# Tuning a nanobody against a CAP-Gly domain

The surface covered by this nanobody combined a patch of β-strands, bearing both nonpolar and charged side chains, with an acidic tail that included a phenylalanine and a proline. It belonged to a CAP-Gly domain-containing protein from Bilateria.

Target sequence: MGKYNPEEAARREAEKKREEEEEENAVKKIAVNDRCLVSVPGQPVRKGQVMYVGKTEFKPGWWVGIKYDEPMGKNDGTVAGKQYFSCAPKYGGFVKPIHVEVGDFPEDDDLGLDDEL

Starting nanobody: QVQLVETGGGLVQPGGSLRLSCAASGFTFSEYAMGWARQVPGKGLEWVSYIGKRGAAIYQDSVKGRFTISRDNAKSTVYLQMNSLKPEDTAVYYCATGPYSGSRRGGTHSWGQGTQVTVSS

Numbering runs sequentially along each chain, with no antibody scheme, and all mutations were in the binder. Nothing was measured in a lab: the structures were computed, and each effect was judged from the predicted interface.

At the outset, binder A33 and Y50 lay against target F105, binder I58 rested on the strand patch, and binder W47 reached target D108 and L111. Each design was built on, and compared with, the best so far, called the parent sequence.

## CDR2 and the flank of CDR3

The first design combined Y50M, R54S and S103Y. Y50 had packed against target F105 and P106, R54 had grazed target V100 and E101, and S103 had no stable partner. The modelled interface improved, making this the parent sequence. M50 kept the tyrosine's partners, S54 hydrogen-bonded to target E101 through backbone and side chain, and Y103 met target D34, while binder W47 lost contact with target K47. The new hydrogen bonds were a plausible source of the gain, though no mutation was isolated.

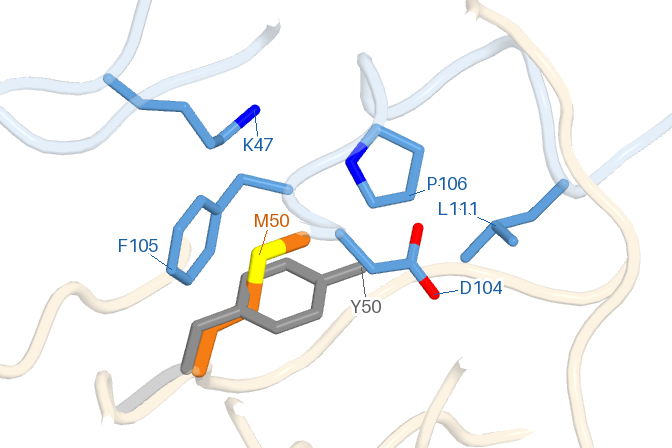
Y50M beside target K47, F105 and P106, with the old side chain gray, the new one orange and target residues blue. Throughout, dashed lines are the polar contacts of just the one model drawn; a bond that most other predictions lack is treated as absent in the text.

Next came M50Y, I58A and Y103S. M50 had contacted target F105 and P106, I58 target L37, V45, R46 and K47, and Y103 target D34. The combination was predicted to be very damaging, and no reliable pose emerged. Because two mutations merely restored starting residues, suspicion fell on I58A, which removed most of a nonpolar side chain from the strand patch.

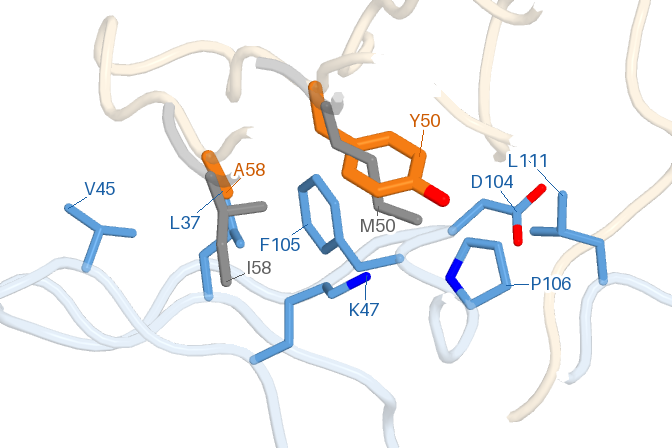
M50Y and I58A near target L37, V45, K47, F105 and P106.

I58A was then paired with Y103V, altering the same contacts with the strand patch and target D34. The modelled interface deteriorated sharply, with no dependable placement of the nanobody. Alanine was probably too short to cover target L37 and its neighbours, although the valine may have contributed.

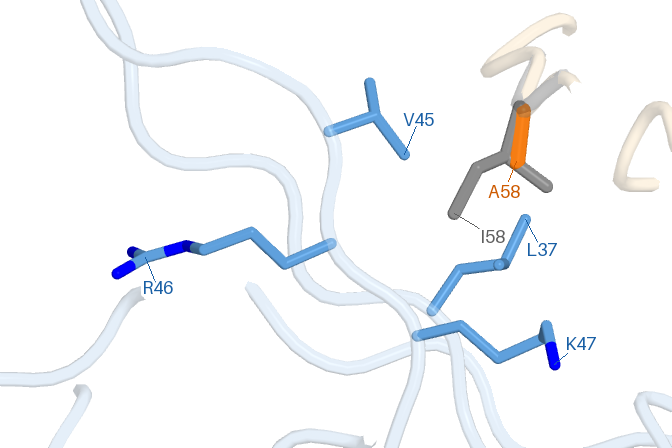
I58A, laid onto the parent's pose, with target L37, V45, R46 and K47.

A57S and Y103S changed an alanine that brushed target V45 and the tyrosine against target D34. This pair was predicted to be advantageous and was carried forward. S57 lightly touched target L37 and V45, and S103 skimmed target N33, D34 and R35. Such faint contacts did not explain the gain, but the aromatic ring at 103 was evidently dispensable.

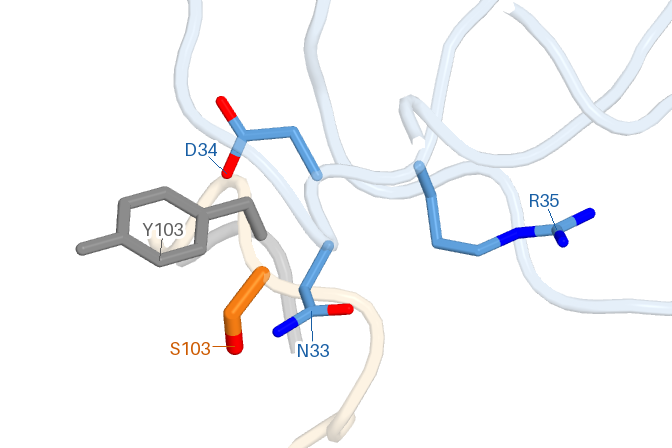
Y103S beside target N33, D34 and R35.

I58P and R104E replaced the isoleucine on target L37, R46 and K47 and an arginine just within reach of target D34. Predicted binding weakened greatly, and the complex could not be modelled with confidence. Proline may have distorted the binder's strand, while glutamate would have brought negative charge toward an aspartate.

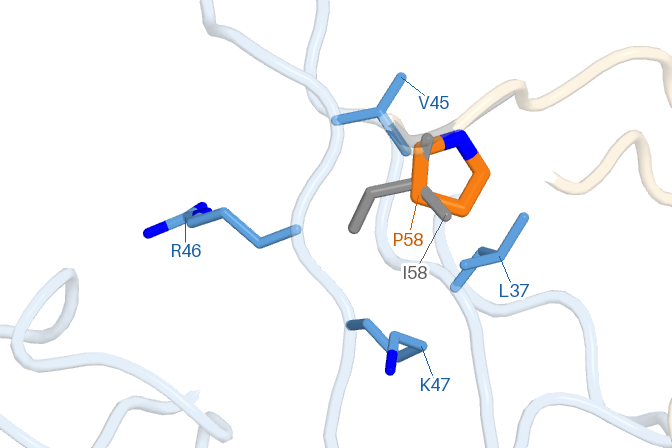
I58P, laid onto the parent's pose, with target L37, V45, R46 and K47.

## CDR3 and the acidic residues

In the design with S57A and G98N, the outgoing serine had grazed target L37 and V45, and the glycine had made a backbone hydrogen bond to target D104. The modelled interface improved, and this became the parent sequence. A57 kept the same light contacts, N98 packed against target D104 in place of the hydrogen bond, and binder M50 lost a contact with target K47. The asparagine may have offered the tail more polar surface, but its effect was not separated from that of S57A.

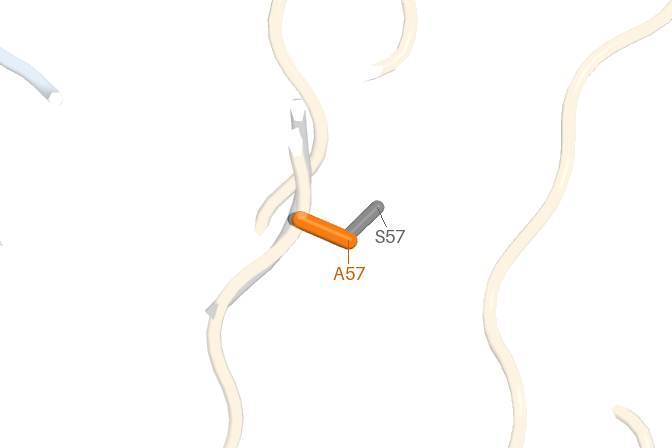
S57A, with no target residue close enough to be drawn.

G102D and R104Y followed. G102 had lain loosely beside target G103 and D104, while R104 by now formed a salt bridge with target D34. Together they were predicted to weaken binding severely. D102 only brushed target V102 and G103, and Y104 found no lasting partner. Losing the charge pair while adding an acid near an acidic tail probably accounted for this.

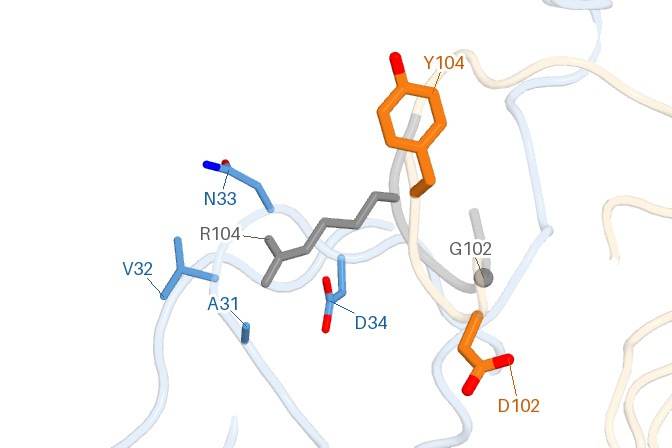
R104Y and G102D with target A31, V32, N33 and D34.

## The CDR2 turn and the cradle for target F105

G52H, S54K and A56F enlarged three small residues. G52 had sat near target L37, E101 and F105, S54 had hydrogen-bonded to target E101, and A56 had skimmed target L37 and S39. The modelled interface deteriorated badly, leaving no credible pose. Lysine might have paired with the glutamate, but so much added bulk probably kept the turn from approaching it.

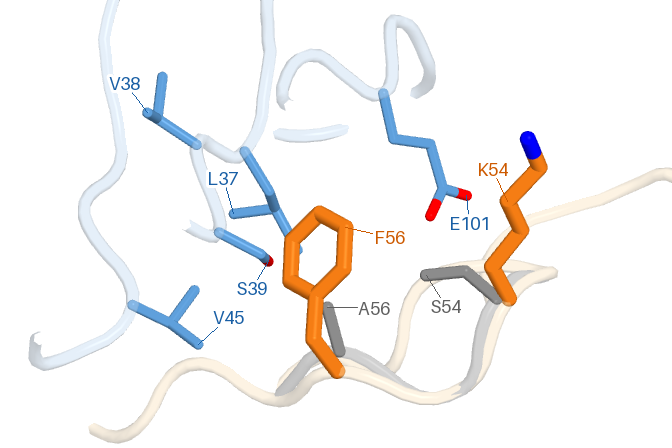
A56F and S54K, laid onto the parent's pose, with target L37, S39, V45 and E101.

Another design carried M50V, I51Y and S54T. M50 had rested on target F105 and P106, I51 had marginal contact with target F105, and S54 had bonded to target E101. The prediction was a large loss, with the nanobody's position uncertain. Valine may have lacked reach, tyrosine may have disturbed the loop's base, or threonine's methyl group may have crowded the turn.

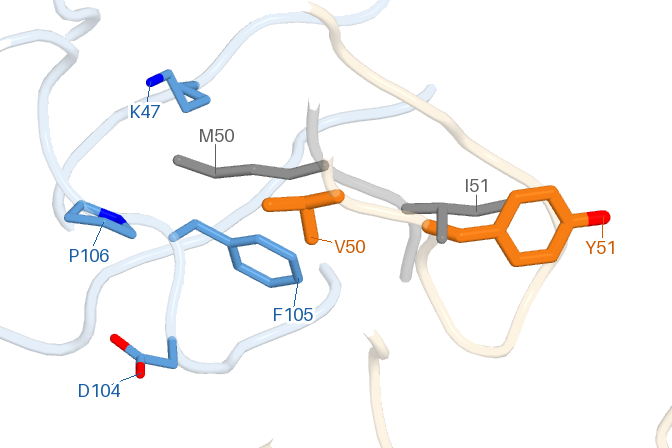
M50V and I51Y near target K47, D104, F105 and P106.

M50Y and R104N changed both the packing on target F105 and P106 and the salt-bridge partner of target D34. This was predicted to be highly damaging. Y50 retained those packing partners, but N104 only grazed target D34. Elsewhere, binder W47 exchanged contact with target P106 for a hydrogen bond to target D108, and binder I58 gained target V45. The missing salt bridge was the likelier cause, since asparagine is short and neutral.

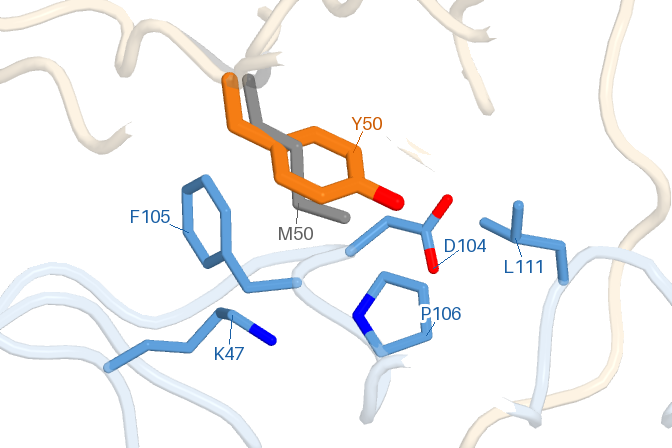
M50Y with target K47, D104, F105, P106 and L111.

A33L and G52V added nonpolar bulk where A33 packed against target F105 and G52 lay near target L37, E101 and F105. Modelled binding fell steeply, and no trustworthy complex was obtained. The small original residues probably left room for the phenylalanine ring, which larger ones would have crowded.

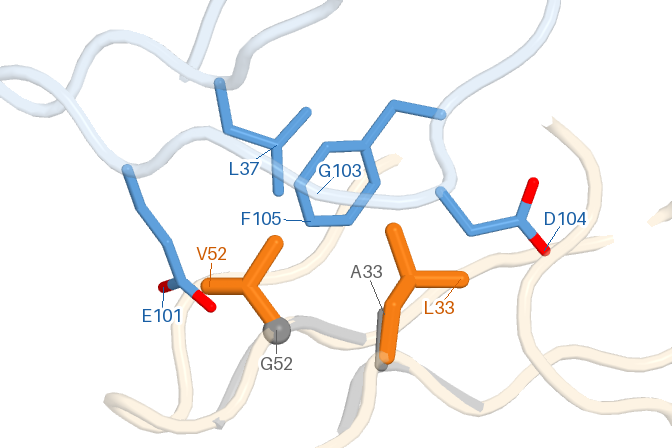
A33L and G52V, laid onto the parent's pose, with target L37, E101 and F105.

## Across both loops

M50Y returned alongside A57T and G102Y. M50 had packed on target F105 and P106, A57 had brushed target L37 and V45, and G102 had skirted target G103 and D104. The modelled interface deteriorated markedly. Y50 nevertheless added target K47 to its partners and Y102 packed against target V102 and G103, while T57 only grazed target V45. These contacts did not explain the loss, though CDR3 may have depended on glycine's flexibility.

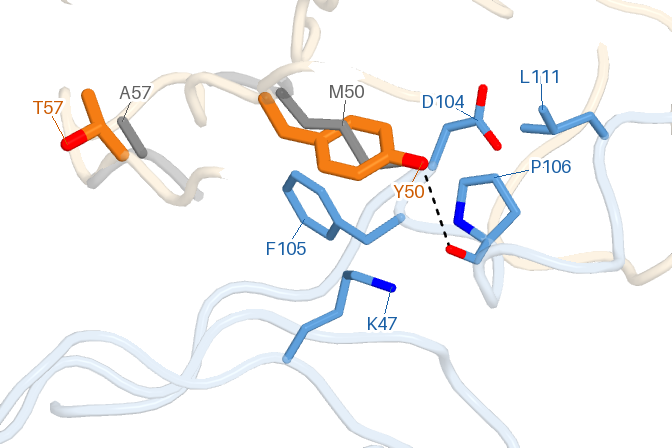
M50Y and A57T with target K47, D104, F105, P106 and L111.

S54Y, A56G and R104S replaced the hydrogen-bond partner of target E101, a light contact with target L37 and S39, and the salt-bridge partner of target D34. Binding was predicted to be much weaker. The nanobody shifted: Y54 merely brushed target E101, G56 skimmed target L37, S39 and V45, and S104 had no steady contact. Losing polar anchors in both loops probably let it slide.

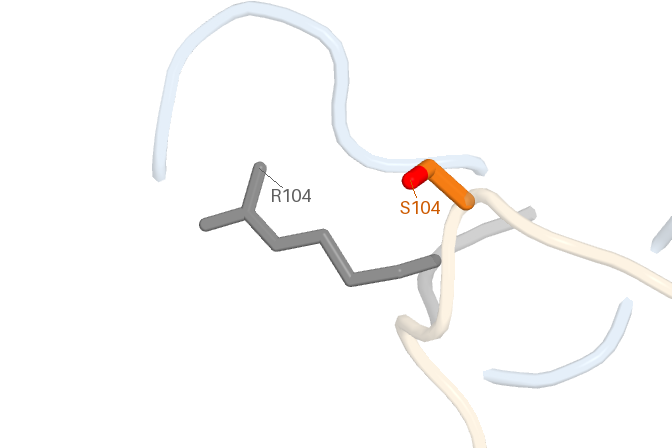
R104S, with the old binder laid onto the new pose and no target residue close enough to be drawn.

R104N was next combined with H109G. R104 had paired with target D34, and H109 had both hydrogen-bonded to and packed against target D104. The pair proved very damaging in the prediction, which settled on no reliable pose. CDR3 had presumably lost its hold on both aspartates.

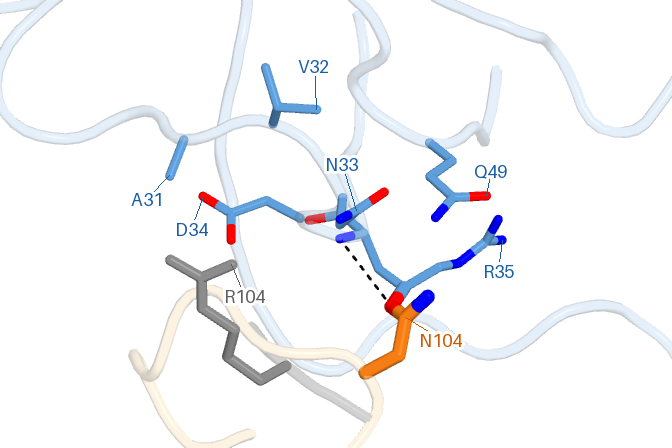
R104N near target N33, D34, R35 and Q49.

G52E and S54T altered the glycine beside target L37, E101 and F105 and the serine bonded to target E101. The modelled interface deteriorated drastically, and the binding mode was unresolved. As with histidine and valine, a side chain at 52 may simply not have fitted, and this one also risked repelling target E101.

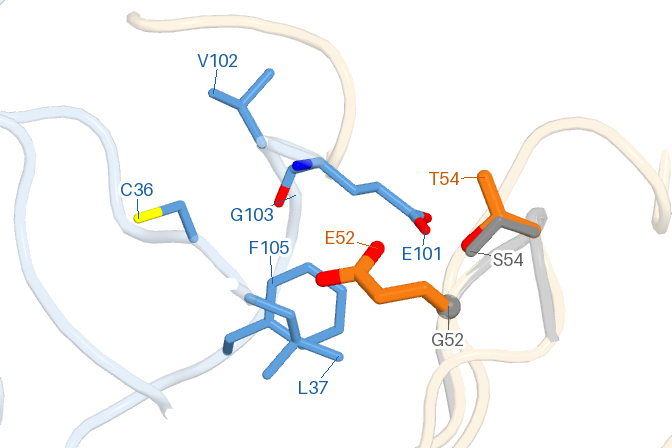
G52E and S54T, laid onto the parent's pose, with target L37, E101 and F105.

K53E and G102V changed a lysine with a backbone hydrogen bond to target E101 and the glycine near target G103 and D104. A large drop in binding was predicted, again without a convincing pose. Glutamate could still have made the backbone bond, so charge repulsion or a stiffer CDR3 seemed more likely causes.

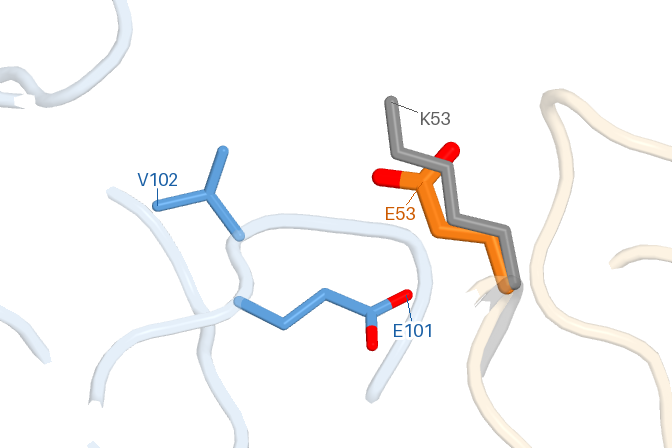
K53E, laid onto the parent's pose, with target E101 and V102.

## What the target wants from a binder

The best design overall carried Y50M, R54S and G98N, with positions 57 and 103 back at their starting residues. It was predicted to be far better than the starting nanobody, although its interface was modelled with only moderate confidence.

Final nanobody: QVQLVETGGGLVQPGGSLRLSCAASGFTFSEYAMGWARQVPGKGLEWVSMIGKSGAAIYQDSVKGRFTISRDNAKSTVYLQMNSLKPEDTAVYYCATNPYSGSRRGGTHSWGQGTQVTVSS

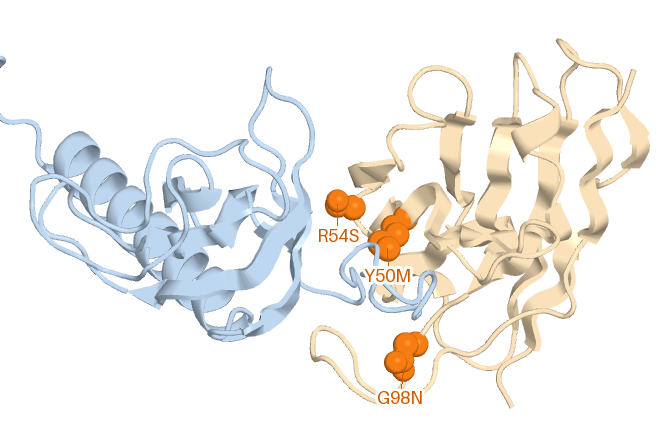
The whole final complex, with the target pale blue, the binder pale orange and side chains that differ from the start as orange spheres.

The predictions favored nonpolar packing at the centre: a small binder A33 and a flexible M50 against target F105, and a substantial I58 over target L37, R46 and K47. Framework residues L45, W47 and W111 of the binder covered target L111.

Around that centre, they favored polar partners for the target's acids. Binder K53 and a compact S54 hydrogen-bonded to target E101, binder N98 and H109 engaged target D104, and a long, positive binder R104 paired with target D34.

The predictions argued against replacing G52 or G102, enlarging the CDR2 turn, shortening I58, removing the charge at 104, or adding acids near the target's own. Because mutations always came in groups, these preferences remained inferences, best supported at binder positions 52, 54, 58, 102 and 104, where several different replacements accompanied large predicted losses.